Mutating a minibinder against a NUDIX domain-containing protein

A tyrosine on a loop, followed by a lysine, a proline and a histidine, marks this site on the target, a NUDIX domain-containing protein from Pseudonocardiaceae. Nearby lies a cluster of acidic residues. The binder is a helical minibinder of 91 residues. All structures and binding changes here are computed, and none is confirmed by measurement.

Target sequence: MELLPFDDYVAQLNRKRMSAGVLFYDAAGRVLLVEPSYKPHWDIPGGAVDAGEAPWTTAAREVREEIGIEPRLGRLLVIDYVTDDGRMPEGVAFVFDGGQLDQATVAELALTDPEIVSVRLCSLDDVASRVKPSLAARLRATLEALADGTTVLCEEGNPIGR

Starting design: TSPAESARLLAKIEQLMQETRILLQESSDDDIADELQNVAKRARRALEAGADNAEIVTKAQKIVDFLRAFNAKRRAGEDTSGSLEEFNALF

In silico complex, binder last:
């Protein structure tokens, strides 16, 4: 087996795309969803991790941009491995604990990001009807991790170990 | 590579993304929509931070060209799955 030149070796290293999201919730167990302007399904605050940026930096930046608050990020709740589906390469999603937001605070958020139409604290039934199934599964695992004081490892939103 | 050219490219990207949003109404399009929006957002940040940088302007023009072609294919009912692979190669 021939050794690759260093630059070729580096160029061939496997890569995974990353995303970072933040779970906000209220005392009733509702979760904060954002309504994007560019797609039909709702999402949690967050986004793709940019080059040169760590997932927790992305999480904080996206919260500031999308809902206009300075987050106090807690622990990592979920790591979710997303398989290559032939259209998008494999990736890893991170979900961080954002803490509680009550309805009065949510109602007063200043939404200045043009990609965000609205925000809402949603019950689990509302979540299932608003987000795509893989995100609904991930959020169920995220709420389990929050309740248990743990971090949950997932594949396609499904927990693999506890 | 001038601030006026960067402003025109940013406005054109925003216009094309609004058209793309209308064309991507199906739930199966979510991942495509996320990727296109993420790239457009990176282009906006780069143009706002480095409007005189010729490399940034060149990449932004490639994004404009891609979105124009992508929207034309979607209007014609053509398959755009291979288009995302080409787009990822730009970055």
């Amino acid at each position: 087996m021939e050794l690759l030149p260093f630059d070729d070796y580096v160029a061939q290293l496997n890569r995974k795309r990353m995303s970072a999201g933040v779970l906000f919730y209220d005392a009733a167990g509702r979760v904060l969803l954002v309504e994007p302007s560019y797609k039909p399904h709702w999402d949690i605050p967050g986004g793709a991790v940019d080059a040169g940026e760590a997932p927790w930096t992305t999480a904080a930046r996206e919260v500031r941009e999308e809902i206009g608050i300075e987050p106090r990020l807690g622990r990592l709740l979920v790591i979710d491995y997303v398989t290559d589906d032939g259209r998008m390469p494999e990736g890893v999603a991170f979900v961080f604990d954002g803490g509680q937001l009550d309805q009065a605070t949510v109602a007063e958020l200043a939404l200045t990001d043009p990609e965000i139409v609205s925000v809402r604290l949603c019950s689990l039934d509302d979540v299932a009807s608003r987000v795509k199934p893989s995100l609904a599964a991930r959020l169920r695992a995220t709420l389990e991790a929050l309740a248990d004081g743990t971090t949950v490892l997932c594949e396609e939103g499904n927990p693999i170990g506890r | 590579t001038s601030p006026a050219e960067s402003a025109r490219l940013l406005a054109k990207i925003e216009q094309l993304m609004q058209e793309t949003r209308i064309l991507l109404q199906e739930s199966s399009d979510d991942d495509i929509a996320d990727e296109l929006q993420n790239v457009a957002k990176r282009a906006r940040r780069a143009l706002e931070a480095g409007a005189d940088n010729a490399e940034i302007v060149t990449k932004a023009q490639k994004i404009v060209d891609f979105l124009r072609a992508f929207n034309a294919k979607r209007r014609a009912g053509e398959d755009t799955s291979g288009s995302l692979e080409e787009f990822n190669a730009l970055f």

In the starting model, binder helix 2 makes most of the contacts. Its Asp34 hydrogen-bonds to target Tyr38 and pairs with target Lys39, while its Lys41 and Arg45 face the acidic cluster.

In terms of predicted binding, D30I is a large step backward from the starting design. Binder Asp30, early in helix 2, rests against target Lys39 and hydrogen-bonds to target His41. With isoleucine, the binder cannot be placed reliably. A hydrocarbon plausibly suits these polar neighbours less well than a carboxylate does.

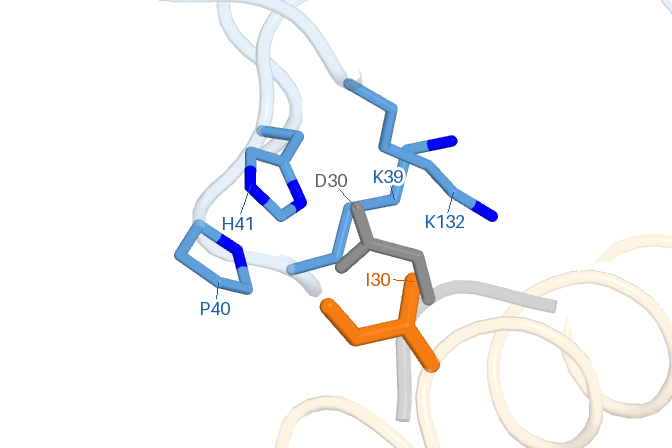
D30I beside target Lys39, Pro40, His41 and Lys132, with the old side chain gray, the new one orange and target residues blue. These views use one predicted model apiece and draw its polar contacts as dashes; the text follows the consensus of the predictions, so the two can differ.

With A33W, the binder is predicted to hold the target far more loosely. Binder Ala33, on helix 2, only grazes target Tyr38 and Lys39. The mutant yields no dependable model of the complex, so crowding of that loop by the large indole is only an inference.

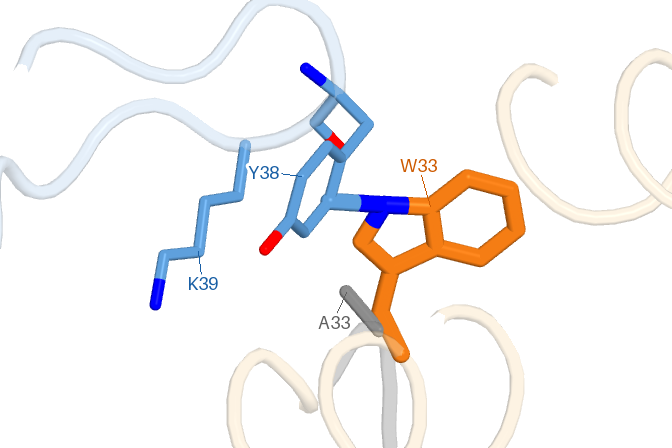
A33W beside target Tyr38 and Lys39.

R21Q appears inconsequential for computed binding. Binder Arg21, on helix 1, lies against target Ser37 and Tyr38 and hydrogen-bonds to the Ser37 backbone. Glutamine keeps only the Tyr38 contact, which suggests that the hydrogen bond is dispensable.

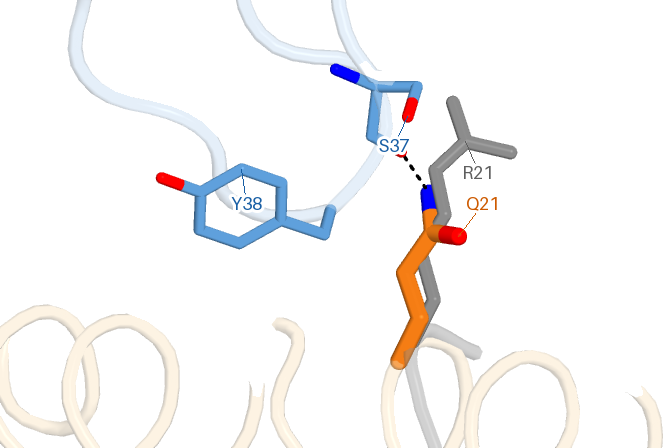
R21Q beside target Ser37 and Tyr38.

In mutant D29R, predicted binding is greatly diminished. Binder Asp29, in the loop before helix 2, brushes target Arg87, and the mutant has no trustworthy placement. So light a contact explains little, although two neighbouring arginines could repel each other.

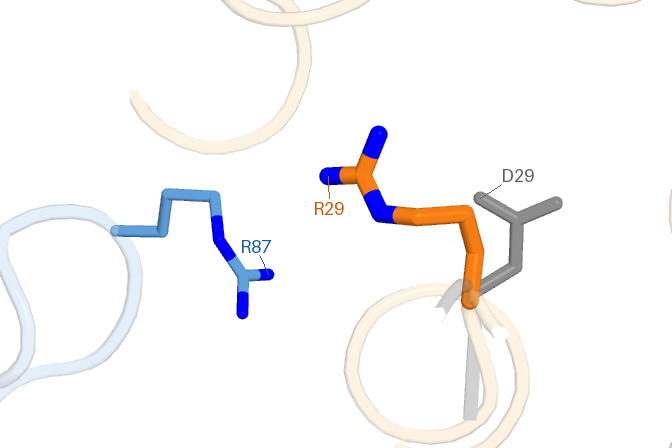
D29R beside target Arg87.

Against the target, Q25R makes for an essentially unchanged binder in the prediction. Glutamine and arginine at this helix 1 position both just skim target Pro40, so the added charge seems to have little to act on.

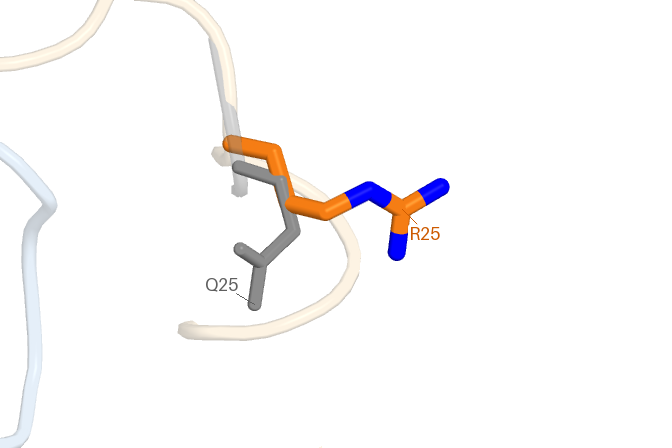
Q25R, with no target residue near enough to draw.

The E35V variant, set against the starting design, is modelled as an equivalent binder. On binder helix 2, valine leans on target Met88 as glutamate does. A backbone hydrogen bond from binder Ser28 to target Arg87 disappears without evident net cost.

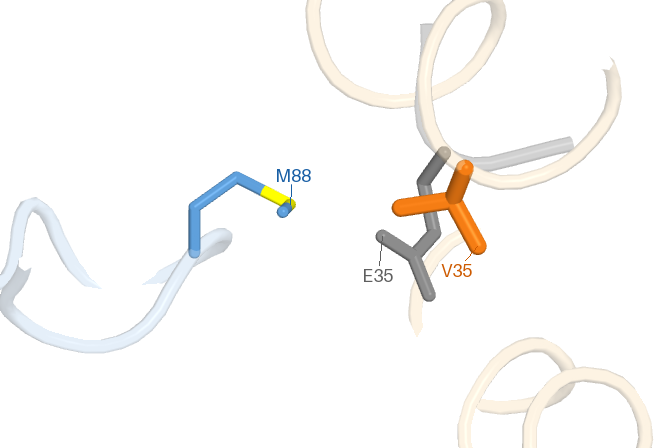
E35V beside target Met88.

For computed binding, D30L is a long step back from the starting design. Leucine cannot make the hydrogen bond of binder Asp30 to target His41, and no reliable complex emerges. Two differently branched hydrocarbons now fare alike, which points to lost polarity or charge more than to shape.

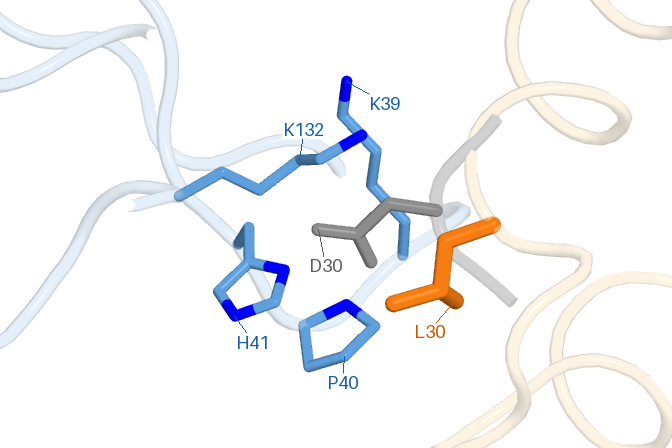
D30L beside target Lys39, Pro40, His41 and Lys132.

With D30E and Q37M together on helix 2, the binder is predicted to bind more tightly. Binder Glu30 keeps the aspartate's contacts, reaches target Pro40 and Lys132, and adds a hydrogen bond to the target His41 backbone. Binder Met37 stays against target Tyr38 and trades glutamine's hydrogen bond with target Glu115 for packing against it. Binder Ala33 also settles onto Tyr38, and binder Lys41 gains a salt bridge to target Glu66. This mutant alone cannot separate the two mutations, and both are carried forward as the best design so far.

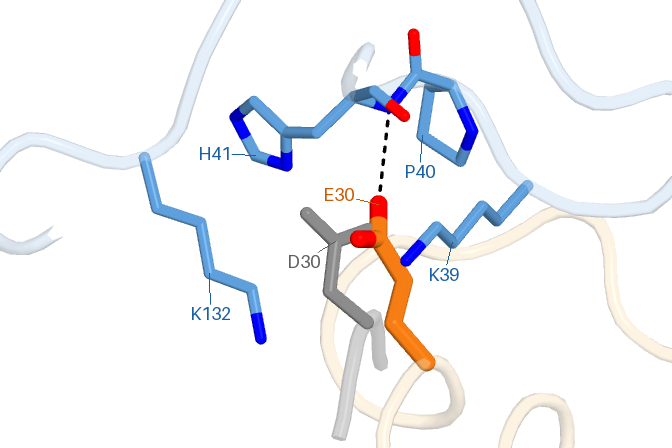
D30E beside target Lys39, Pro40, His41 and Lys132.

E35Y appears beneficial to predicted binding and is kept. Binder Tyr35 retains the contact with target Met88 and adds a hydrogen bond to target Arg17. A ring may suit the methionine better than glutamate or the small valine does. The whole binder also shifts, however, so the gain may not be local: its Ser27 and Ile32 engage target Arg87, its Arg68 pairs with target Glu115, and its Arg21 leaves target Ser37 and Tyr38.

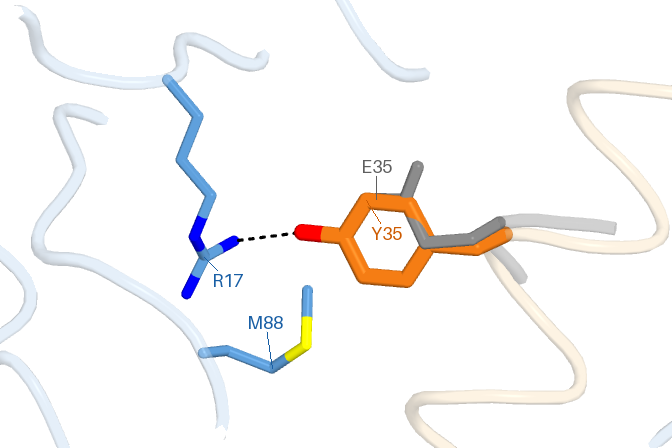
E35Y beside target Arg17 and Met88.

In mutant R75Y, computed binding is greatly enhanced. Binder Arg75, on helix 3, forms a salt bridge with target Glu35 and hydrogen-bonds to the backbone of target Pro36 and Ser37. Tyrosine gives up these bonds and lies along target Ser37, Tyr38, Lys39 and Pro40. Covering this loop with a broad ring is probably worth more than polar bonds for which water competes. Binder Tyr35 loses its bond to target Arg17, so that bond seems unnecessary. The mutation is carried forward.

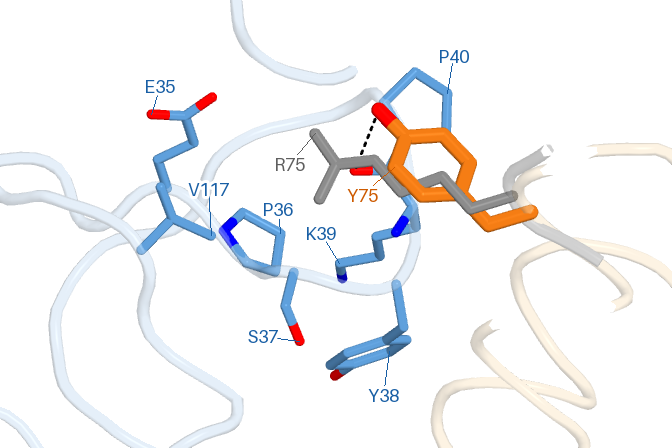
R75Y beside target Glu35, Pro36, Ser37, Tyr38, Lys39 and Pro40.

R42L makes for a binder of about the same predicted strength and is not kept. Arginine and leucine at this helix 2 position both touch target Asp50. Binder Lys12 gains a salt bridge to Asp50 while binder Arg45 loses one to target Glu65, and these changes may cancel.

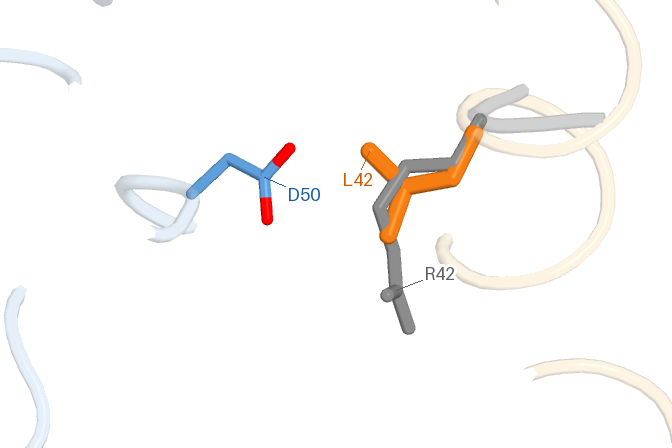
R42L beside target Asp50.

The R44Y variant, set against the best design so far, is computed to bind equally well. Binder Arg44, on helix 2, pairs with target Glu65, Asp113 and Glu115, whereas tyrosine finds no lasting partner. Binder Lys41 picks up Glu65, perhaps compensating. Arg44 stays.

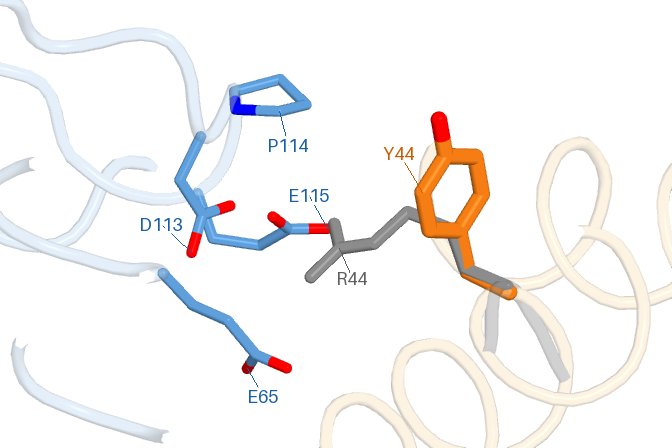
R44Y beside target Glu65, Asp113, Pro114 and Glu115.

In terms of modelled binding, Y75L is a step backward from the best design so far. Of the target stretch from Ser37 to Pro40 that binder Tyr75 covers, leucine reaches only Tyr38, and binder Ala33 loses its own contact with that residue. Hydrophobicity alone seems insufficient without the ring's breadth.

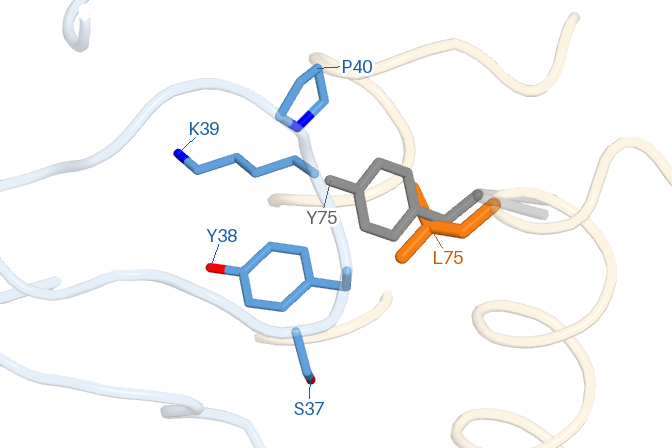
Y75L beside target Ser37, Tyr38, Lys39 and Pro40.

R68F appears to help predicted binding and joins the best design so far. Binder Arg68, on helix 3, touches target Pro114 and pairs with target Glu115. Phenylalanine lies against both, and binder Lys41 takes over the salt bridge to Glu115. Aromatic rings often stack well on proline, so the binder may gain packing while the acid still has a partner.

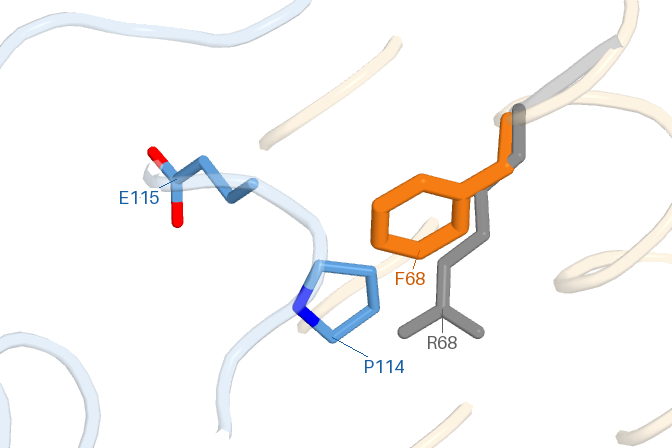
R68F beside target Pro114 and Glu115.

In the double mutant R44H and Y75M, expected binding is diminished. Binder His44 loses arginine's salt bridge to target Asp113 and makes no stable contact. Binder Met75 reaches target Tyr38 and Lys39 but misses Ser37 and Pro40. The earlier single mutants make position 75 the likelier cause, although neither of these mutations is tested alone. Both are dropped.

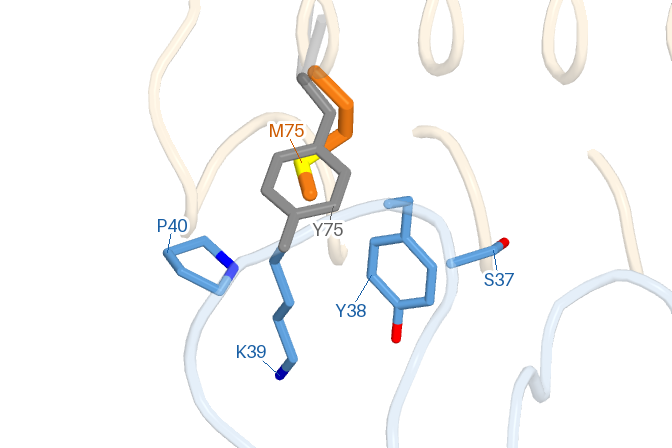
Y75M beside target Ser37, Tyr38, Lys39 and Pro40.

Against the target, E30K with I32M makes for a far worse binder in the prediction. Binder Lys30 loses glutamate's hold on target Lys39 and His41. Binder Met32, also on helix 2, scarcely reaches target Arg87, where isoleucine packs, and the backbone bond from binder Ser27 to Arg87 goes too. Repulsion between Lys30 and target Lys39 would fit the other position 30 mutants, but either mutation may contribute.

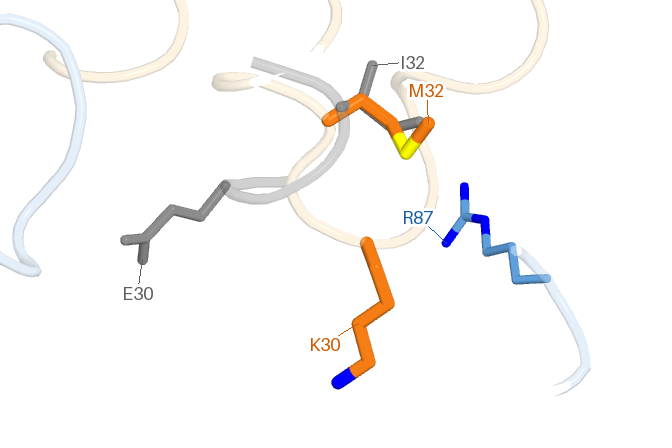
E30K and I32M near target Arg87, with the old binder laid onto the new pose.

The E30D variant is a predicted equal of the best design so far, and Glu30 stays. Binder Asp30 still touches target Lys39 but loses His41, hydrogen bond included. Negative charge therefore seems to matter more here than that bond. The result also hints that Q37M supplies the gain seen alongside D30E, although the rest of the binder has changed since.

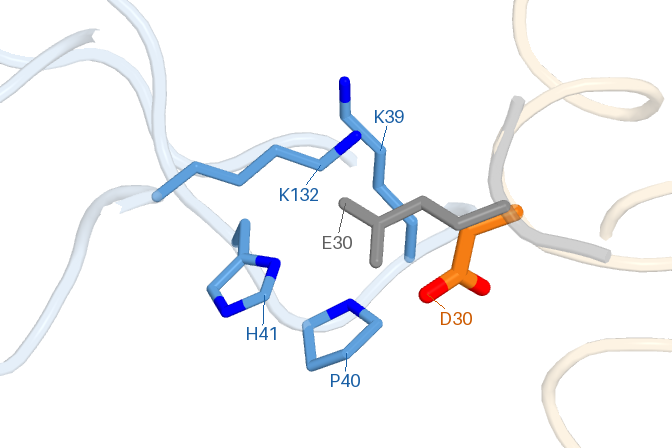
E30D beside target Lys39, Pro40, His41 and Lys132.

The best design overall carries D30E, E35Y, Q37M, R68F and R75Y. It has a confidently modelled interface and is predicted to bind far better than the starting design.

Final design: TSPAESARLLAKIEQLMQETRILLQESSDEDIADYLMNVAKRARRALEAGADNAEIVTKAQKIVDFLFAFNAKRYAGEDTSGSLEEFNALF

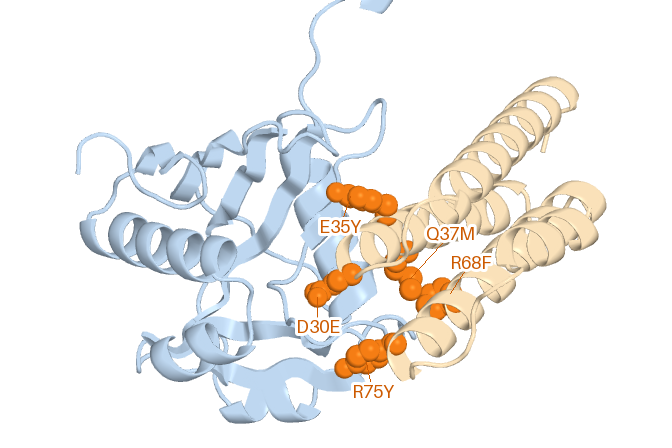
The whole final complex, with the target pale blue, the binder pale orange and side chains that differ from the start as orange spheres.

For this target, the predictions favor aromatic side chains laid against its loops: tyrosine at binder position 75 along target Ser37 to Pro40, phenylalanine at 68 on target Pro114 and Glu115, and tyrosine at 35 on target Met88. They also favor an acid of either length at binder position 30 near target Lys39 and, beside target Tyr38, a small residue at 33 and probably methionine at 37. Around these, binder Asp31 and Asp34 pair with target lysines, and binder Lys41 and Arg45 with the acidic cluster, though no mutant tests them.

Binder positions 21, 25, 42 and 44 tolerate the single replacements tried. The predictions argue against hydrocarbons at 30 and probably positive charge there too, as well as arginine at 29, tryptophan at 33, and trading the ring at 75 for an aliphatic chain.